# Editing a nanobody against a HicB-like antitoxin

The target was a HicB-like antitoxin domain-containing protein from Synergistales.

Target sequence: MKRGKDVRVYPALLSEEGTYVNVRFPDLPGCVTFGEGYADAIVSARDALGGHLLCLEEDRDPLPVPTPVGKLRPEEGEVTVLIDVRLDTLRKEESQKSVSKNVTIPRWLNELALEAHVNFSSTLQEALRERLGV

Starting nanobody, numbered sequentially along its chain: EVQLVESGGGLVQPGGSLTLSCAASGFSISSHLMAWYRQAPGKKRELVAGIAVFGHTIYADSVKGRFTISRDNAKNSVYLQMNSLRAEDTAVYYCAATGPRVERPSGFFEYWGQGTLVTVSS

Predicted complex (target, then binder):
């Protein structure tokens, strides 16, 4: 299966609250954030949108169809902004993040490894890559 | 049930440091905006710091350069590193998370912890 560019665009509703700008996505309940001023709020909005869409994909939930801008019902003081994300890029970035694993090893082995200043993380990764042929 | 539990508060001298922790249970923080708020006696609760899903951070002007918010989705926890503490930082600190909602015009944060007291005094 070929995965080319996967650009998704959703409308966001922005509103001022003191020095902060709140962001909500009408098509994505619970996808909310804020920033310091509009420029920062847009950066934060892209972060929130990308994260929310990836979580929906991981849960195997359908991605909602974006509401056309002309059909939105902004509340008083809300400004509409279109926010785009590249899901293909975000998927790659998430797959490359390190995770923590809790493991148990024999005490004598742990003591020897600590004495030798072994890097447990790199050692584990090397062993896994060898076992998996990658 | 959803629960946020703060820890790490205490008494510290001016110029000192503390690390606050917030452990979440009943939901995964990985898709949620997380924040720290504080409330001093007789004052309104105020934003200290926020951190979005992929790590975009926001700080109140009064703490910029001194405080650092971070998240660890694998441990389902959020942290606040507080350095160069001052007397005006004395407050109860609350962890907060966005929840599932529609039509919540007055507040993003549905879930709140019980708070942890930070006292900065000579």
């Amino acid at each position: 299966m070929k995965r080319g560019k996967d650009v998704r665009v959703y409308p966001a509703l922005l509103s001022e609250e003191g020095t902060y700008v709140n962001v909500r996505f009408p098509d994505l309940p619970g996808c909310v954030t804020f920033g310091e001023g509009y420029a920062d709020a847009i950066v934060s909005a892209r972060d929130a949108l990308g994260g929310h869409l990836l979580c929906l994909e991981e849960d195997r939930d359908p991605l909602p169809v974006p509401t056309p801008v002309g059909k939105l019902r902004p509340e008083e003081g809300e400004v509409t902004v279109l926010i785009d994300v590249r899901l293909d890029t975000l998927r790659k970035e998430e797959s490359q993040k390190s995770v923590s694993k809790n493991v148990t090893i024999p005490r004598w082995l742990n003591e020897l490894a600590l004495e030798a200043h072994v890097n447990f993380s790199s050692t584990l990764q090397e062993a896994l890559r060898e076992r998996l042929g990658v | 049930e959803v629960q946020l539990v703060e820890s790490g508060g205490g008494l510290v001298q001016p110029g000192g440091s503390l690390t606050l922790s917030c452990a979440a249970s009943g939901f995964s923080i990985s898709s949620h905006l997380m924040a720290w708020y504080r409330q001093a006696p007789g004052k309104k609760r105020e934003l200290v710091a926020g951190i979005a899903v992929f790590g975009h951070t926001i700080y109140a002007d009064s703490v910029k350069g001194r405080f650092t918010i971070s998240r660890d989705n694998a441990k389902n926890s959020v942290y606040l590193q507080m350095n160069s503490l001052r007397a005006e930082d004395t407050a109860v600190y609350y962890c907060a998370a966005t929840g599932p909602r529609v039509e919540r015009p007055s507040g993003f944060f549905e879930y709140w912890g019980q708070g942890t007291l930070v006292t900065v005094s000579s």

Nothing was measured: every structure and every effect on binding was predicted by a model.

## Design 1: Gly55→Ser and Phe108→Arg

Editing the nanobody with Gly55→Ser and Phe108→Arg was predicted to harm binding. In CDR2, the Gly55 backbone had hydrogen-bonded to target Asp47, while Phe108 in CDR3 had rested against target Asn22, Val32, Thr33 and Phe34. The variant could not be placed reliably on the target. A charge may suit that partly hydrophobic strand surface poorly, but either edit could have been responsible. The starting nanobody remained the best design so far.

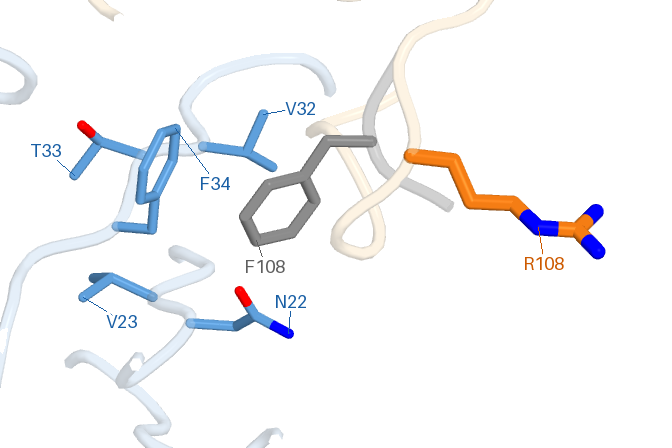
Phe108→Arg laid onto the earlier pose, with the old side chain gray, the new one orange, and target Asn22, Val23, Val32, Thr33 and Phe34 blue. Each close-up shows one of several predicted models, with close polar atoms joined by dashes; some don't hold up in repeat predictions, and the text doesn't count them.

## Design 2: Phe109→Arg

The prediction placed Phe109→Arg below the best design so far. This CDR3 phenylalanine had leaned on target Phe34, and with arginine the binding arrangement became uncertain. A flexible, charged side chain was probably a poor substitute for a ring beside an aromatic neighbour. The edit was dropped.

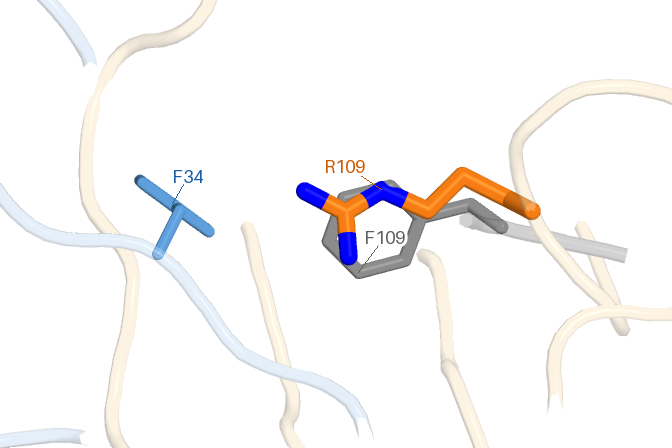
Phe109→Arg laid onto the earlier pose, beside target Phe34.

## Design 3: Val102→Ile and Phe108→Ser

The nanobody bearing Val102→Ile and Phe108→Ser, both in CDR3, was expected to bind less tightly than the best design so far. Val102 had only grazed target Pro29, whereas Phe108 had covered the patch around target Val32. No dependable complex emerged. Losing the ring seemed the likelier cause, although neither edit was tried alone, and neither was kept.

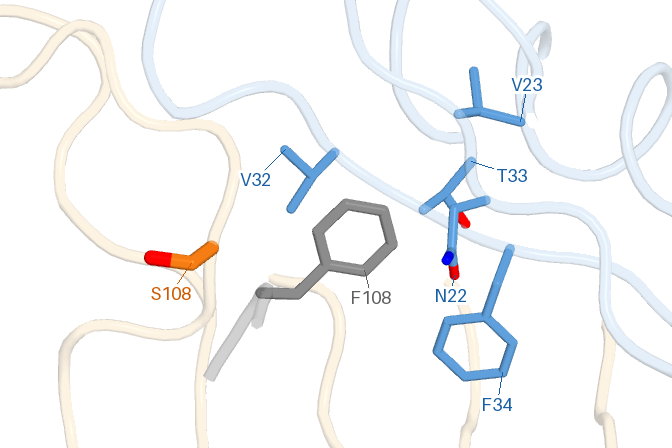
Phe108→Ser with target Asn22, Val23, Val32, Thr33 and Phe34.

## Design 4: Phe108→Asn

Phe108→Asn reduced predicted binding relative to the best design so far. This single edit removed the ring lying against target Asn22 and Val32 to Phe34, and left the nanobody's position unresolved. Asparagine can form hydrogen bonds, but presumably could not replace a broad nonpolar face. Phe108 stayed.

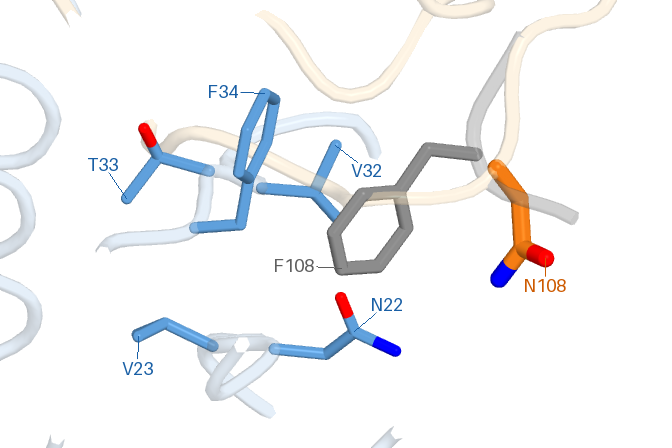
Phe108→Asn laid onto the earlier pose, near target Asn22, Val32 and Phe34.

## Design 5: Phe108→Ala

For modelled binding, Phe108→Ala was harmful and was discarded. Only a methyl group remained where the ring had met the target's strands, and no reliable arrangement was found. Since alanine is nonpolar, this suggested that the position needed size as well as hydrophobicity.

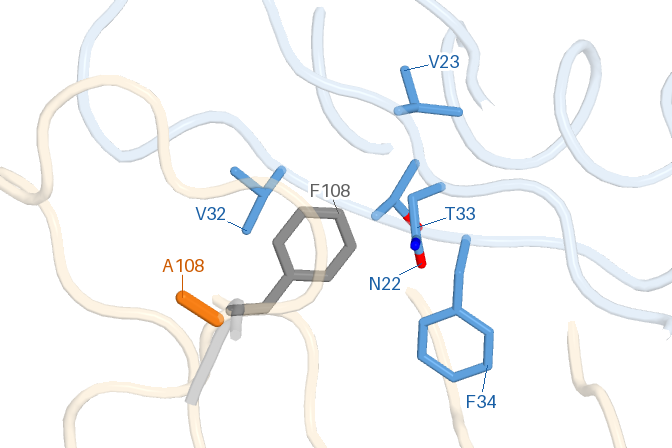
Phe108→Ala with target Asn22, Val23, Val32, Thr33 and Phe34.

## Design 6: His56→Asn

His56→Asn ranked below the best design so far in the prediction. This CDR2 histidine had lain along a target helix, hydrogen-bonding to Asp40, touching Val43, Ser44 and Asp47, and bonding to Asp47 through its backbone. The variant's contacts could not be established. Asparagine is polar too, but may have lacked the ring's reach and packing surface. His56 was retained.

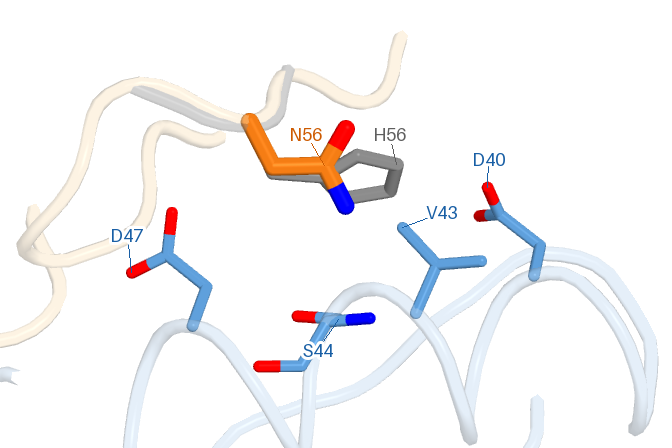
His56→Asn laid onto the earlier pose, near target Asp40, Val43, Ser44 and Asp47.

## Design 7: Leu33→Phe and Pro105→Ile

With Leu33→Phe and Pro105→Ile, the nanobody was predicted to engage the target less tightly than the best design so far. Leu33 in CDR1 had nestled against target Thr33 and Phe34, while Pro105 in CDR3 had no lasting contact. The variant found no convincing placement. The ring may have crowded the interface, or losing proline may have loosened the loop. Both edits were dropped.

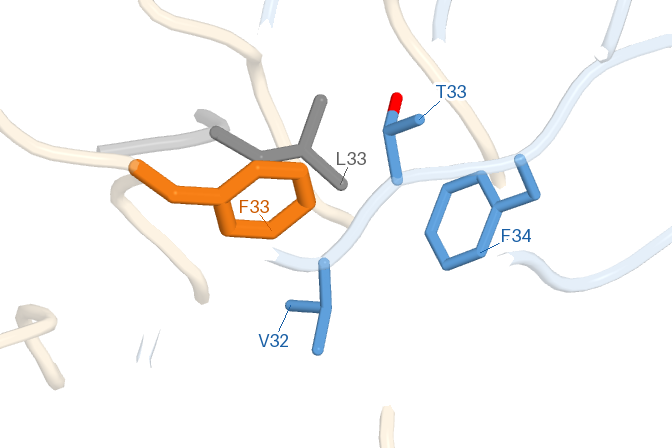
Leu33→Phe with target Val32, Thr33 and Phe34.

## Design 8: Val53→His and Phe108→His

Together, Val53→His and Phe108→His lowered computed binding and were not kept. Val53 in CDR2 had sat against target Gly51, with a backbone hydrogen bond to target Asp47. The new complex was too uncertain to interpret. Histidine is bulkier than valine and more polar than phenylalanine, so the fit to either the target's helix or its strands could have suffered.

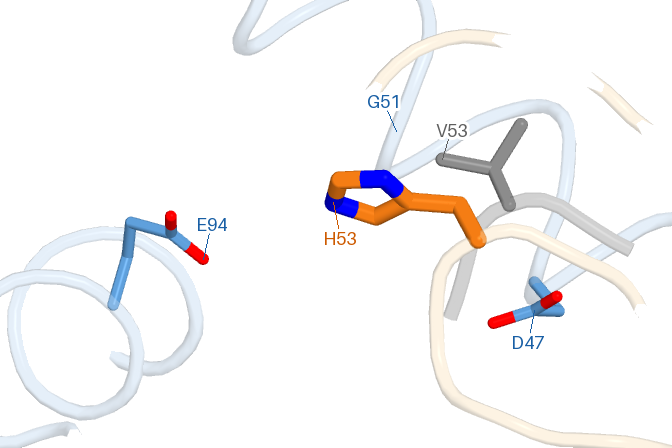
Val53→His with target Asp47, Gly51 and Glu94.

## Design 9: Thr57→Ile

Thr57→Ile was predicted to benefit binding, and this became the best design so far. Neither residue at this CDR2 position touched the target consistently, so direct contacts did not explain the gain.

Elsewhere, nanobody Leu33 gained contact with target Val32, and nanobody Phe54 with target Ala48 and His52. Nanobody Ser31, Leu47 and Ala52 lost their respective contacts with target Cys55, Phe34 and Asp47. Isoleucine keeps threonine's branching without its hydroxyl, and may have changed how CDR2 settled against the helix.

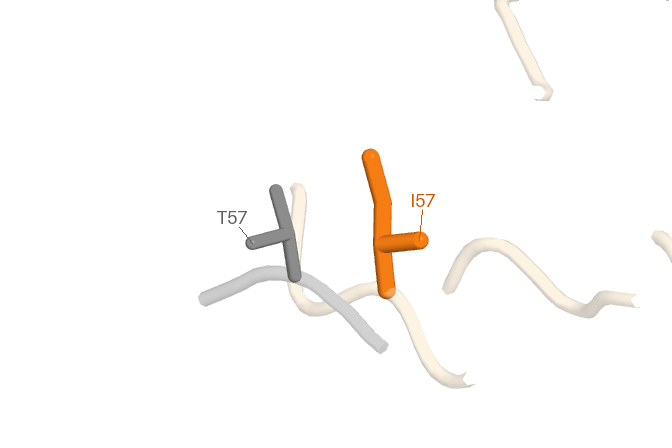
Thr57→Ile, with no target residue close enough to be drawn.

## Design 10: Glu103→Phe

The prediction put Glu103→Phe far below the best design so far. Glu103 in CDR3 had only brushed target Arg24 and Glu75, and the variant had no trustworthy placement. Such light contacts did not explain so large a loss, though the negative charge may have complemented Arg24 or helped shape the loop. Glu103 stayed.

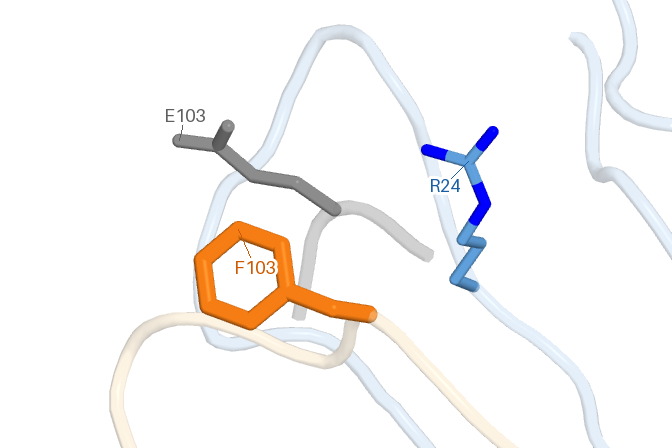
Glu103→Phe beside target Arg24.

## Design 11: Gly50→Arg

The nanobody bearing Gly50→Arg was expected to bind about as tightly as the best design so far. Gly50 in CDR2 had scarcely reached target Phe34. Arginine lay against that residue and hydrogen-bonded both to its backbone and to target Ser44.

However, the nanobody shifted, reversing the contact gains and losses that had accompanied Thr57→Ile. The new bonds may have been offset by that shift or by the cost of burying a charge. The edit was not carried forward.

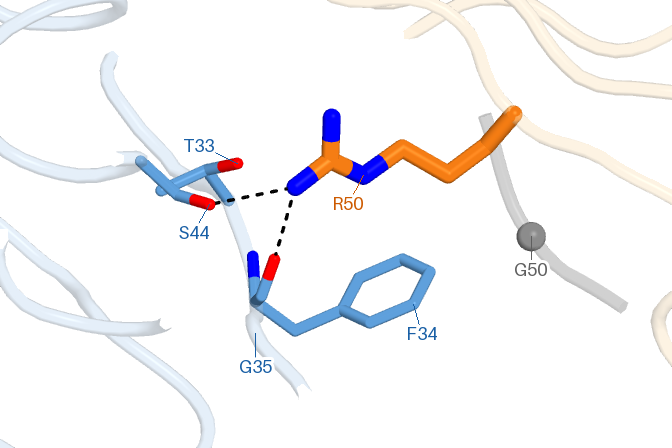
Gly50→Arg with target Thr33, Phe34, Gly35 and Ser44.

## Design 12: His56→Val

His56→Val sharply reduced predicted binding and was rejected. In the best design so far, His56 touched target Phe34 and Ser44 and hydrogen-bonded to target Asp40. Valine's side chain cannot make that bond, and no clear complex formed. Together with the asparagine result, this suggested that the site favored a ring able both to pack and to hydrogen-bond.

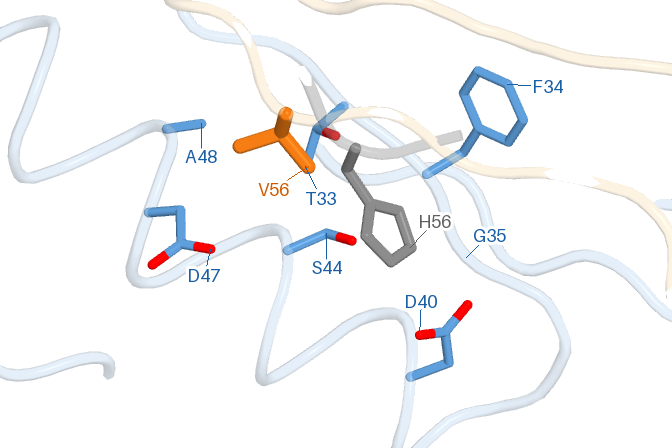
His56→Val with target residues including Phe34, Asp40, Ser44 and Asp47.

## Design 13: Arg101→Val and Arg104→Ser

For computed binding, the CDR3 pair Arg101→Val and Arg104→Ser was beneficial, and both joined Ile57 in the best design so far. Val101 preserved the packing against target Pro29 with a compact, nonpolar side chain. Ser104 hydrogen-bonded to target Glu75, which the arginine had simply rested against, and nanobody Ile58 gained contact with target Glu36.

Shorter side chains may have been easier to hold in place, though neither edit could be credited alone. An acidic neighbour evidently did not make arginine necessary.

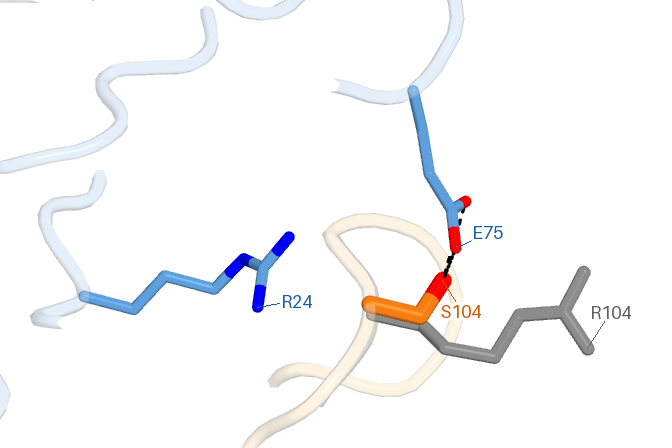
Arg104→Ser with target Arg24 and Glu75.

## Design 14: Phe108→Leu

Phe108→Leu fell below the best design so far in predicted binding and was dropped. By now Phe108 lay against target Asn22 and Val32, and leucine kept only the Val32 contact. Even a sizeable hydrophobic side chain apparently could not span the patch as the flat ring did.

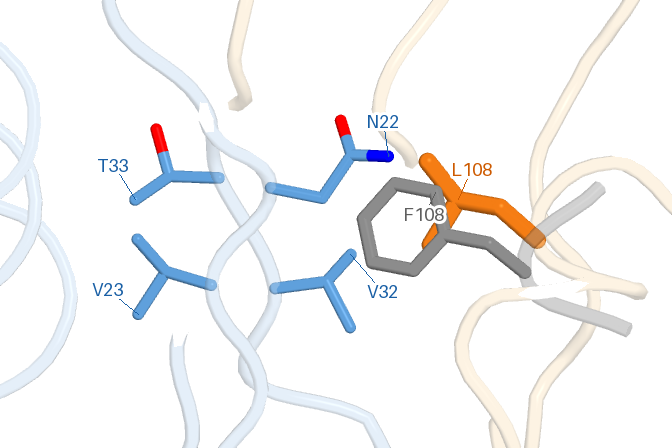
Phe108→Leu with target Asn22, Val23, Val32 and Thr33.

## Design 15: Gly50→Tyr

With Gly50→Tyr, the nanobody was modelled as binding far less tightly than the best design so far. Glycine had made only glancing contact with target Phe34, and the variant could not be positioned with confidence. Since arginine had been tolerated, size alone was an unlikely cause. A rigid ring may have been unable to fit where a flexible chain could bend. Gly50 stayed.

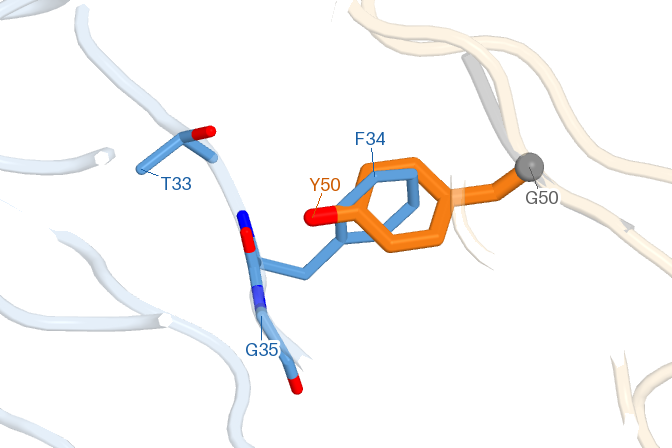
Gly50→Tyr laid onto the earlier pose, near target Thr33, Phe34 and Gly35.

## Design 16: Phe109→Tyr

Phe109→Tyr improved predicted binding over the best design so far and was carried forward. Phe109 no longer had a steady partner on the target, whereas tyrosine lightly touched target Glu17 and Phe34. A ring with a hydroxyl may suit this boundary between acidic and aromatic surface, consistent with the earlier loss with arginine. These faint contacts offered only a partial explanation.

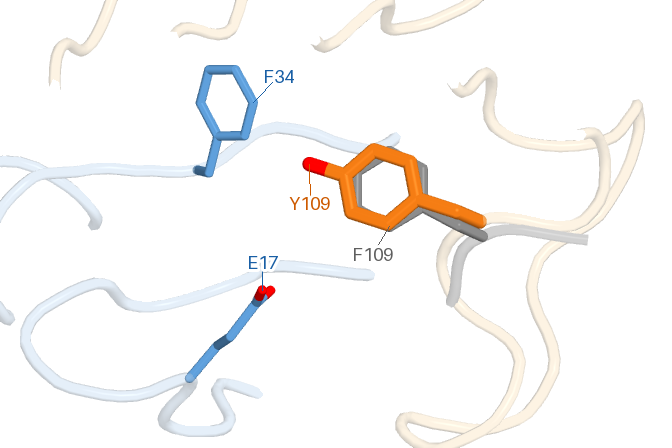
Phe109→Tyr with target Glu17 and Phe34.

## Design 17: Ala52→Leu

Ala52→Leu was predicted to be very harmful to binding. The small CDR2 alanine had fitted against target Thr33, and leucine left the nanobody without a well-defined position. There was probably too little room for a longer, branched side chain. Ala52 was retained.

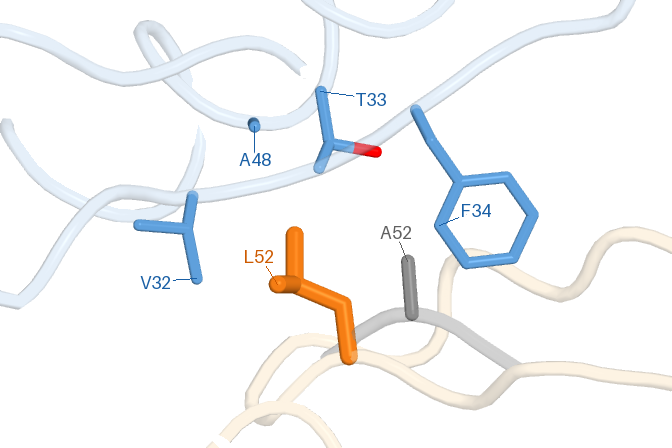
Ala52→Leu with target Val32, Thr33, Phe34 and Ala48.

## Design 18: Pro100→Gly

The prediction placed Pro100→Gly roughly level with the best design so far. Both residues at this CDR3 position merely skimmed target Pro29 and Gly30, suggesting that proline's ring and rigidity contributed little here. The edit was not adopted.

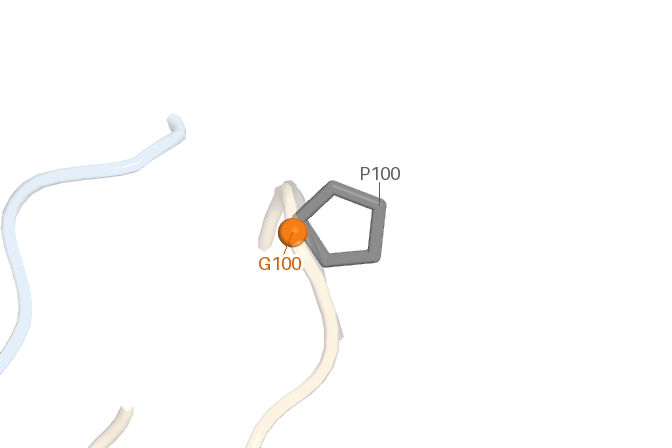
Pro100→Gly, with no target residue close enough to be drawn.

## The final design

Design 16 was the best overall, combining Thr57→Ile, Arg101→Val, Arg104→Ser and Phe109→Tyr. Its predicted binding was far better than the starting nanobody's, and its interface was modelled with confidence.

Final sequence: EVQLVESGGGLVQPGGSLTLSCAASGFSISSHLMAWYRQAPGKKRELVAGIAVFGHIIYADSVKGRFTISRDNAKNSVYLQMNSLRAEDTAVYYCAATGPVVESPSGFYEYWGQGTLVTVSS

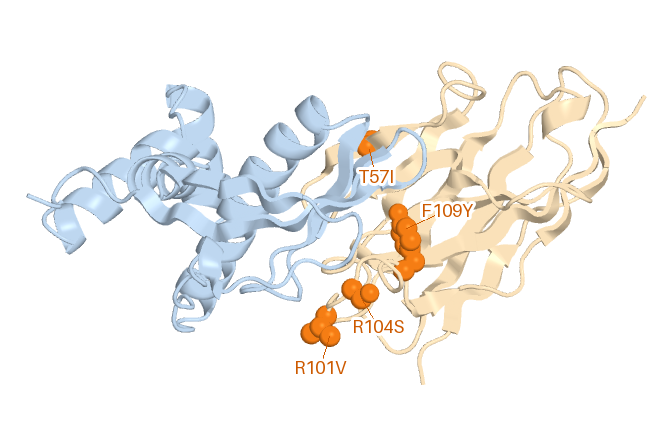
The final complex, with the target pale blue, the nanobody pale orange and the side chains that differ from the start as orange spheres.

## What this target wants from a binder

The predictions favored nonpolar cover over the target's strands. Nanobody Leu33 lay across target Val32 to Phe34, Ile58 against target Tyr20 and Phe34 to Glu36, and Phe108 over target Asn22 and Val32. On the helical surface, nanobody Phe54 met target Ala48, Gly51, His52 and Cys55, while His56 hydrogen-bonded to target Asp40. Phenylalanine at 108 and histidine at 56 outranked every replacement tried.

Polar contacts completed the modelled interface, including a hydrogen bond from framework Tyr37 to target Glu17 and a salt bridge from framework Lys64 to target Glu36, neither tested by editing. In CDR3, the predictions favored Val101 and Ser104 as a pair, glutamate over phenylalanine at 103, and tyrosine at 109. They also favored isoleucine at nanobody position 57, despite its lack of steady contact.

The predictions argued against shrinking nanobody Phe108 or making it polar, removing the His56 ring, and placing arginine at 109, leucine at 52 or tyrosine at 50. Fit appeared to matter more than added contacts, since arginine at 50 made new hydrogen bonds without improving predicted binding.